Student: What are the two sequences?

Tutor: The target is a nitroreductase from an unclassified Chloroflexota bacterium: MEDELVASGRFVRIEARGERTGLARRVTVGFVEDDEGPPGALLVAAGSSDTAWARNLVADPACRVRIGDRSFDAVAEPLEPAEHARAIRGLILRYGTPAEGLGHGPSFRLRPVAESTR

The starting binder is a nanobody: QVQLVESGGGLVQPGGSLRLSCAASGFTISDYASGWFRQDPGKEREFVAALGANGGRAAYADSVKGRFTISRDNAKNTLYLQMNNPKPEDTAVYYCARWRMRYGSSGGRIYLYWGQGTQVTVSS

Co-folded model of the target and the binder:
Amino acid sequence: MEDELVASGRFVRIEARGERTGLARRVTVGFVEDDEGPPGALLVAAGSSDTAWARNLVADPACRVRIGDRSFDAVAEPLEPAEHARAIRGLILRYGTPAEGLGHGPSFRLRPVAESTR
Amino acid sequence: QVQLVESGGGLVQPGGSLRLSCAASGFTISDYASGWFRQDPGKEREFVAALGANGGRAAYADSVKGRFTISRDNAKNTLYLQMNNPKPEDTAVYYCARWRMRYGSSGGRIYLYWGQGTQVTVSS
Repeated sequence: MEDELVASGRFVRIEARGERTGLARRVTVGFVEDDEGPPGALLVAAGSSDTAWARNLVADPACRVRIGDRSFDAVAEPLEPAEHARAIRGLILRYGTPAEGLGHGPSFRLRPVAESTR
Repeated sequence: QVQLVESGGGLVQPGGSLRLSCAASGFTISDYASGWFRQDPGKEREFVAALGANGGRAAYADSVKGRFTISRDNAKNTLYLQMNNPKPEDTAVYYCARWRMRYGSSGGRIYLYWGQGTQVTVSS
């Protein structure tokens, strides 16, 4: 369980609807804050389009995000090419050299949205 | 040939209502996540609402929650935005968008596919 990594604020947990099952799926990934986007938004990237969590967000972009002691509902907004390049540079600066393919996979802005229920 | 065509924009008074339509062609709207964004001149597009692929959930920007409702009519292959109690700050060009995967040389990237937009003006 990546609870300690998420609690530290170094990594973000994304909970999204599974594309095939409809069941909640969770992943813990690196992130950078989106200094040029809406307040509280995070940028994330996958190493390939075959990555399950990325496919889930394409099919149903509503997700729940946890980082440190914050939790919020979000929409996964695909990044435009310039935004993607900025996100990849930020991730490399924050976490070091990524797995092969990081710059070639999908990327998203996790934009905070209104809480759905309760 | 994939196409998204917005319609239903126009002038509306504060407190009234307006329904925007986004007719999809070349694909089945319910197979993809889709949503609404809006843009003032000189500003970046702003998220309004999204609806996941078949069985997915709706999400709304804080500024529109409780006033706007996103929905889809699969038989008409059309996405809707019901705008109740619009305010002057809701004045914008509204764009329909579809989440999509585009495959490139070494992998796929996700993009929004956009319609042409429809103007909504909320009088003050």

Student: Where does it sit?

Tutor: Across the target's helix around V58, the loop at P61, the strand from V75 to P78, H84, and the loops around H104 and A114. Numbering is sequential along each chain, without antibody conventions. All structures and effects on binding here are a prediction model's presumably reasonable guesses, not measurements. Each design is compared with the parent, the best so far.

Student: What about A to W at position 33 and Y to L at 111? Binder A33, in CDR1, rests against target P61, and Y111, in CDR3, grazes target P78.

Tutor: The design ranks far lower, with no reliable pose. Tryptophan may crowd P61, though either substitution could be responsible.

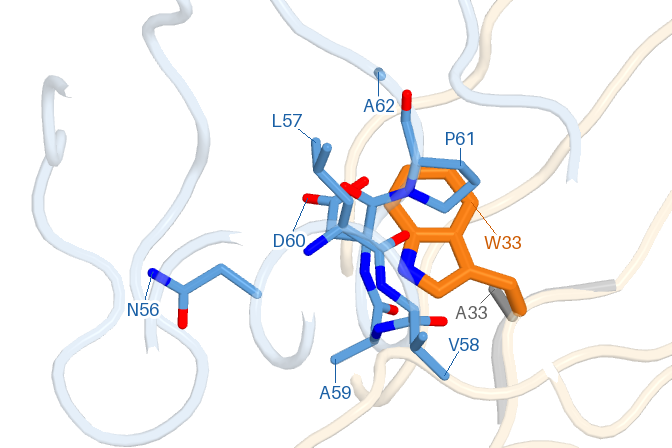
Position 33, A to W, overlaid on the parent's pose near target P61, with the old side chain gray, the new orange and target residues blue. These views use one predicted model apiece and draw its polar contacts as dashes; the discussion ignores those that don't recur across predictions.

Student: Next come G to L at 56 and R to L at 109. The CDR2 glycine skims target R17 and D60. The CDR3 arginine lies against target H84, hydrogen-bonding to it and to the target's G103 backbone.

Tutor: Computed binding drops sharply. Binder L56 finds no lasting contact, and L109 keeps only the packing. Binder R57 gains a salt bridge to target D60 but nears the like-charged target R17. The lost hydrogen bonds may matter.

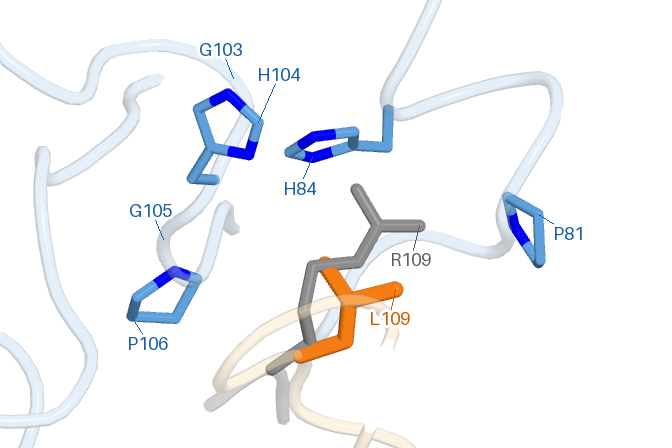
R to L at 109, beside target H84 and G103.

Student: And R to K at 109 with Y to R at 111, where the parent meets target H84, G103 and P78?

Tutor: It comes out far behind in the prediction, and its placement is uncertain. Lysine keeps the charge but perhaps cannot reproduce arginine's hydrogen bonds; position 111 could also contribute.

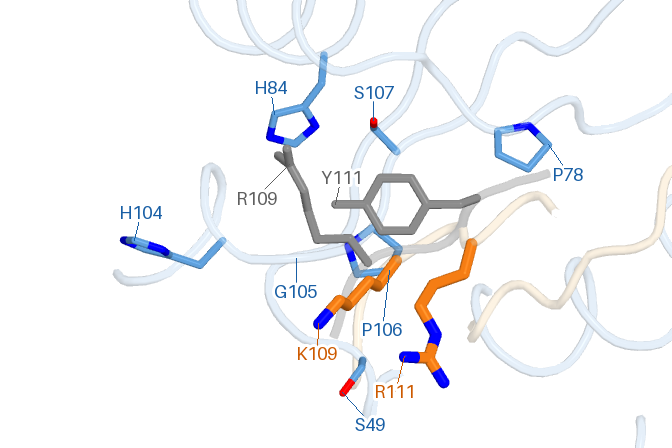
R to K at 109 and Y to R at 111, overlaid near target H84 and P78.

Student: How about A to V at 59 and Y to L at 103? The CDR2 alanine brushes target A62 and V113, the CDR3 tyrosine target S49.

Tutor: They are predicted to weaken binding. The valine packs against target A62, V75 and V113, while the leucine still just reaches S49. These contacts don't explain the decline.

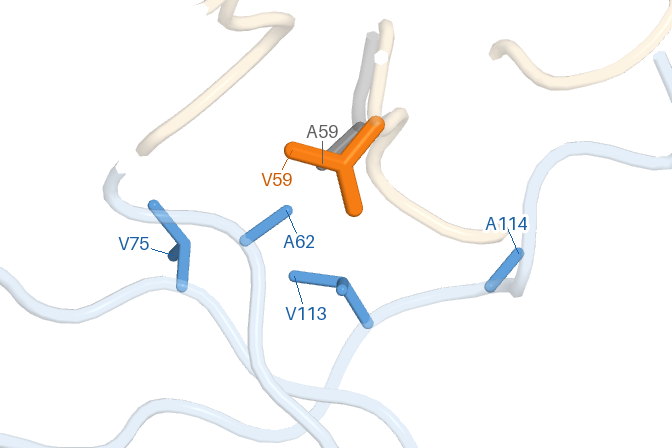
A to V at 59, among target A62, V75 and V113.

Student: Suppose A goes to M at 59, near target A62 and V113, and R to Q at 109, against target H84?

Tutor: The pair is predicted to be strongly deleterious, and no dependable pose emerges. Glutamine is shorter than arginine and uncharged, and methionine may be too long.

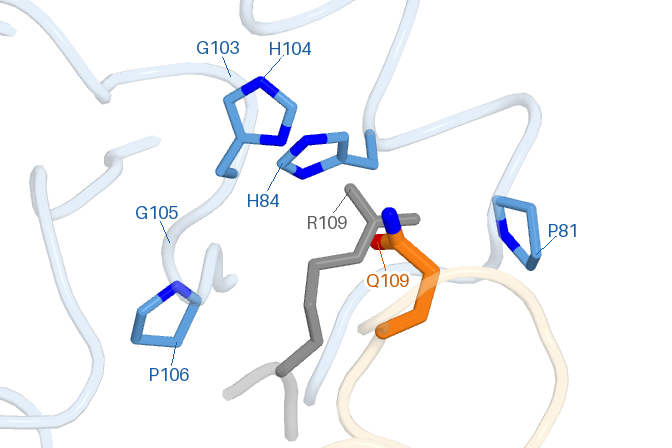
R to Q at 109, overlaid near target H84 and G103.

Student: What of G to N at 56, by target R17 and D60, with L to F at 112? That CDR3 leucine leans on target P78.

Tutor: This ranks much lower, without a trustworthy pose. An aromatic ring may fit poorly against P78, or the loop may need glycine's flexibility.

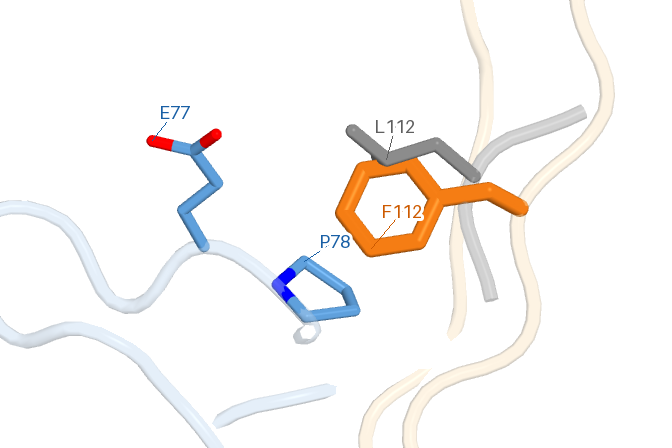
L to F at 112, overlaid beside target E77 and P78.

Student: Then N to W at 54 in CDR2 and S to P at 106 in CDR3? The originals lightly touch target R17 and H104, respectively.

Tutor: Computed binding falls steeply and the pose is unresolved. Such faint contacts explain little, though proline could distort CDR3.

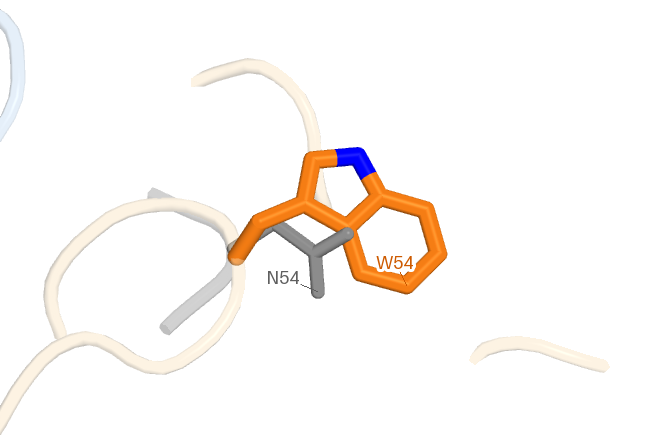
N to W at 54, overlaid on the parent's pose, with no target residue close enough to draw.

Student: And R to K at 57, which skims target D60 and A62 from CDR2, plus L to I at 112, on target P78?

Tutor: The design lands far behind in the prediction, with no convincing pose. Both substitutions are conservative, so exact shape may matter at one position or both.

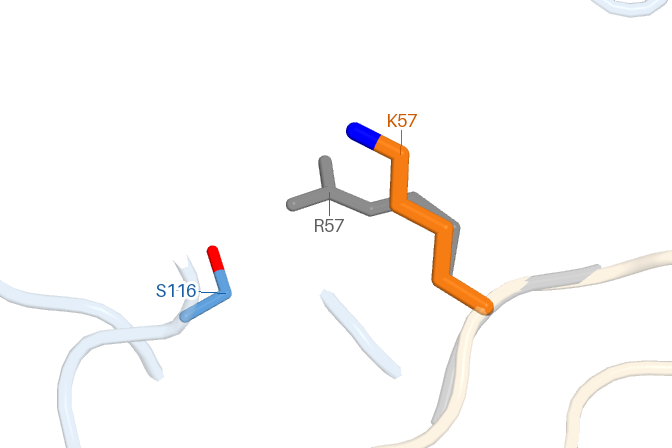
R to K at 57, overlaid near target S116.

Student: What about G to Q at 55 and A to W at 59? The CDR2 glycine has no lasting contact; the alanine brushes target A62 and V113.

Tutor: They are predicted to weaken binding greatly, leaving the placement unclear. Every enlargement at 59 has accompanied a loss, suggesting limited room, though none comes alone.

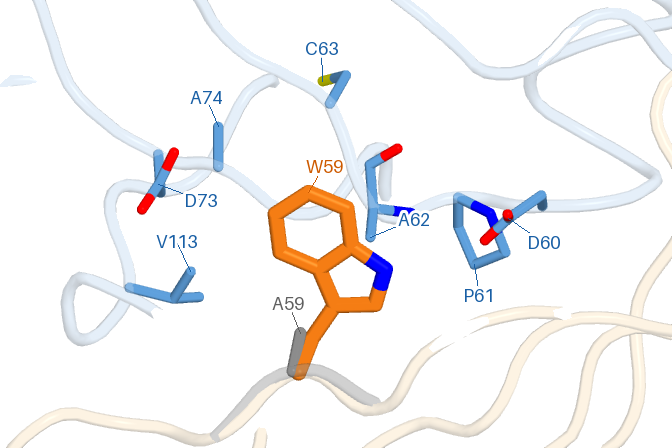
A to W at 59, overlaid near target A62 and V113.

Student: Now G to S at both 107 and 108, in CDR3. Binder G107 grazes target S49 and H104, and G108 hydrogen-bonds to S49 through its backbone.

Tutor: This comes out ahead in the prediction and becomes the parent. Binder S107 packs against H104, while S108 bonds to S49 and pairs backbones with H104. Binder G55 gains a backbone bond to target R17, and binder D62 loses its bond to target A114. The serines may steady the loop, but their contributions can't be separated.

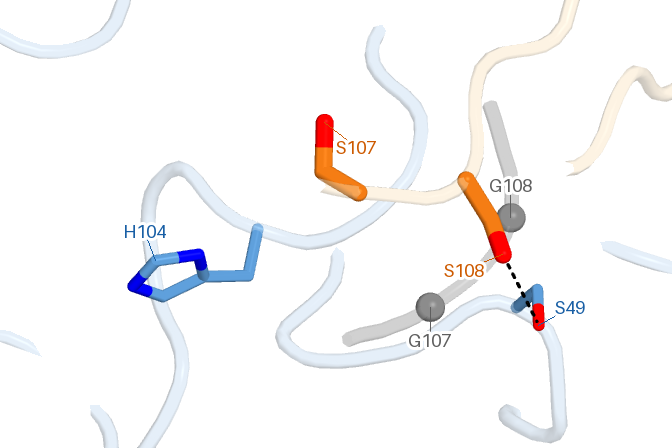
G to S at 107 and 108, beside target S49 and H104.

Student: From there, S to G at 107, which lies on target H104, and L to K at 112, on target P78?

Tutor: It ranks far lower. The glycine only grazes H104. The lysine packs on P78, bonds to its backbone and forms a salt bridge with target E80, yet binder W99 and S108 lose hydrogen bonds to target A76 and S49. The new charge may unsettle neighboring contacts.

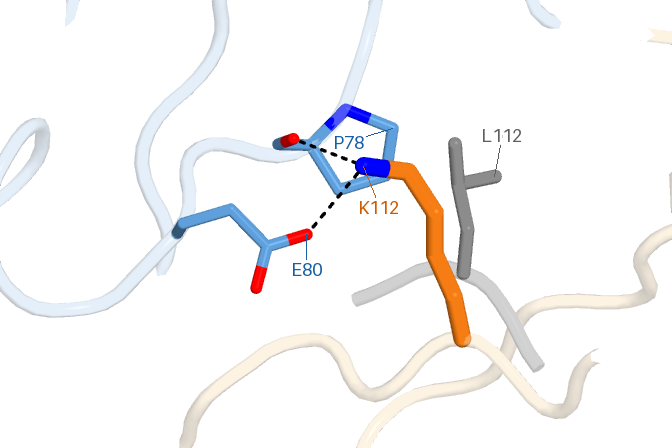
L to K at 112, with target P78 and E80.

Student: And Y to A at 111 with L to F at 112, both originally touching target P78?

Tutor: Computed binding goes far down, with no reliable pose. Phenylalanine is shared with an earlier losing design, making it a suspect, although losing the tyrosine ring could matter too.

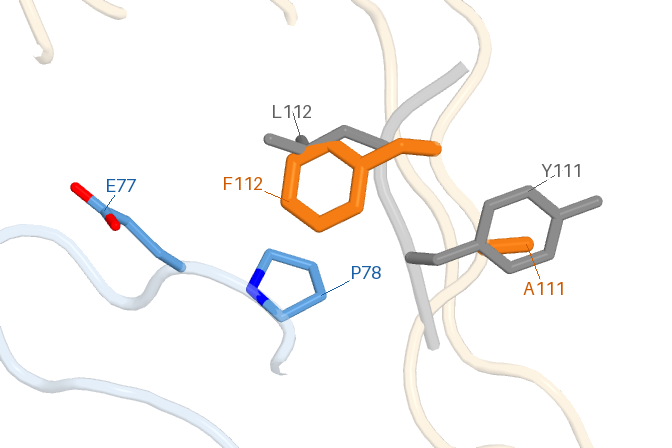
Y to A at 111 and L to F at 112, overlaid near target E77 and P78.

Student: How about Y to K at 103 and Y to F at 111? These tyrosines just reach target S49 and P78, respectively.

Tutor: The pair is predicted to be neutral, so the parent stays. The lysine holds no contact and the phenylalanine still grazes P78. Apparently neither hydroxyl is needed.

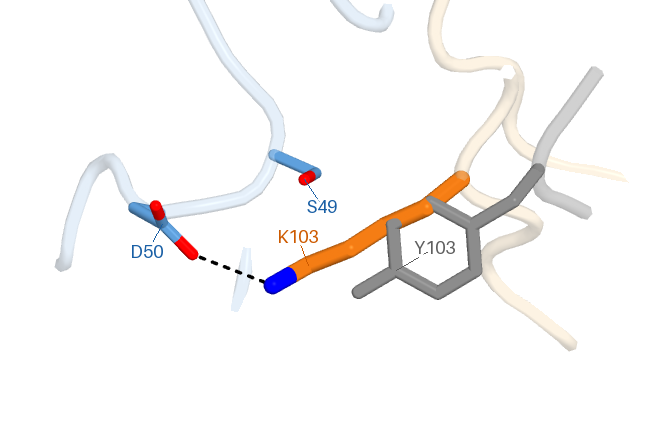
Y to K at 103, near target S49 and D50.

Student: What about S to G at 107, against target H104, with I to A at 110? That CDR3 isoleucine nestles among target V58, P78, P106 and F108.

Tutor: The design ranks higher and becomes the parent. The glycine brushes H104, and the alanine retains P78 and F108. Binder M101 moves from target S49 to P106, binder S106 gains a backbone bond to H104, and S108 loses its bond to S49. The backbone bond to target R17 passes from binder G55 to A53. A smaller residue may let the loop settle differently, though alanine isn't tried alone. Glycine's return also points to the lysine at 112 as the earlier problem.

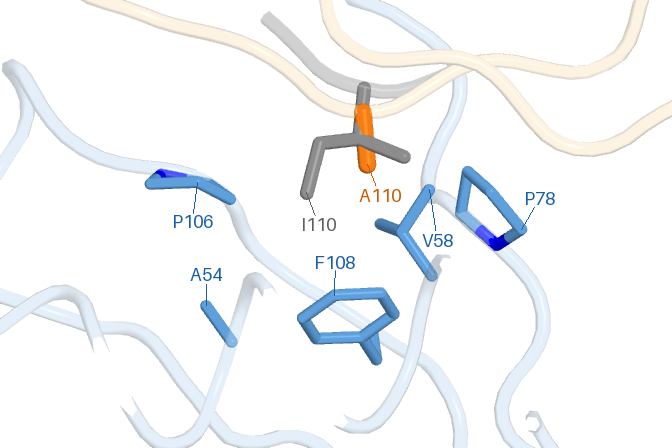
I to A at 110, among target V58, P78, P106 and F108.

Student: Next, W to F at 99 and R to H at 109? The CDR3 tryptophan contacts target V58, P61 and P78 and bonds to the target's A76 backbone; the arginine holds target H84 and G103.

Tutor: These are predicted to be severely deleterious, and the pose is uncertain. Phenylalanine lacks tryptophan's hydrogen-bond donor and histidine lacks arginine's reach; either could be costly.

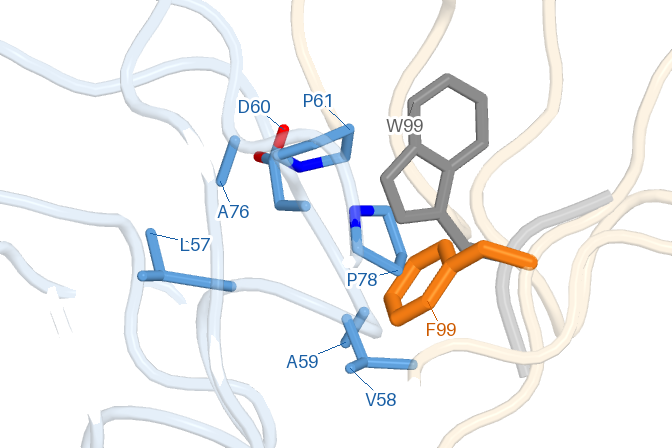
W to F at 99, overlaid near target V58, P61, A76 and P78.

Student: And A to T at 33, on target P61, with G to K at 52? That CDR2 glycine skims target A59, D60 and P61.

Tutor: It falls far behind in the prediction, with no settled pose. Both add bulk near P61, where space is probably scarce.

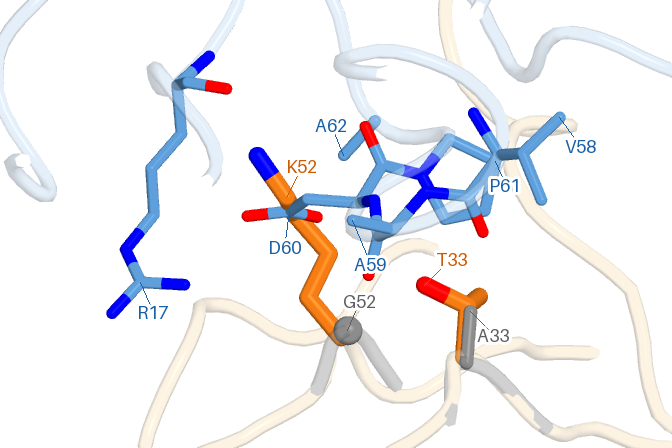
A to T at 33 and G to K at 52, overlaid near target D60 and P61.

Student: What about R to V at 100 and Y to R at 103, in CDR3? The originals lightly touch target V58 and R55, respectively.

Tutor: Computed binding is about unchanged, and the parent stays. The valine still grazes V58; the new arginine holds no contact. Binder M101 gains packing with target A54 and R55, and S108 with target P106, while binder A53 loses its bond to target R17. Both positions seem peripheral.

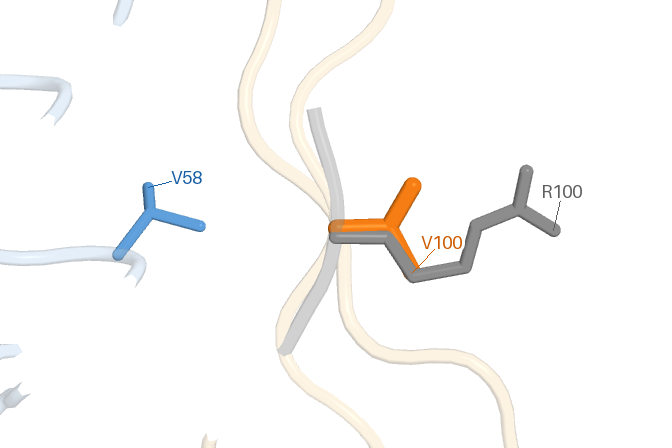
R to V at 100, beside target V58.

Student: And N to R at 54 with M to L at 101? The asparagine's backbone bonds to target R17; the CDR3 methionine lies against target V58 and P106.

Tutor: It ranks about level, so neither is kept. The backbone bond survives, and leucine keeps methionine's partners while adding target R55. One hydrophobic side chain seemingly substitutes for the other.

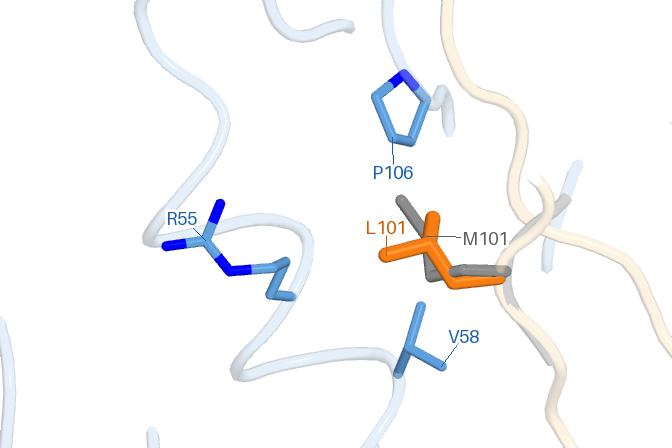
M to L at 101, among target R55, V58 and P106.

Student: Which design is best overall?

Tutor: The one carrying G to S at 108 and I to A at 110, with glycine restored at 107. It ranks far above the start, with a confidently predicted interface: QVQLVESGGGLVQPGGSLRLSCAASGFTISDYASGWFRQDPGKEREFVAALGANGGRAAYADSVKGRFTISRDNAKNTLYLQMNNPKPEDTAVYYCARWRMRYGSSGSRAYLYWGQGTQVTVSS

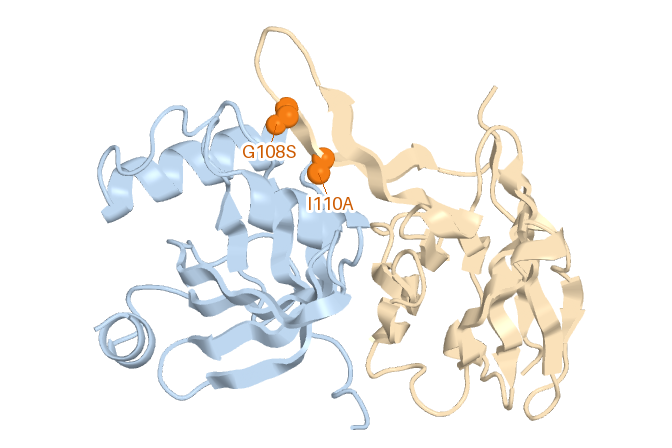
The final complex, target pale blue and binder pale orange, with side chains that differ from the start as orange spheres.

Student: So what does this target want?

Tutor: The predictions favor binder W99 spanning target V58, P61 and P78, R109 hydrogen-bonding to target H84 and G103, and L112 against target P78. They favor a hydrophobic residue at 101, alanine at 110, and small residues at 106 to 108 along target H104. In the framework, never varied here, F37 meets target E77, F47 covers target V75, R111 and V113, and Y60, D62 and K65 hold the target's A114 loop.

Binder positions 54, 100 and 103 appear to tolerate some change, and 111 accepts phenylalanine. The predictions argue against bulk at 33, 52 and 59, and against replacing W99, R109 or L112. Since substitutions come in pairs, each single-position preference remains an inference.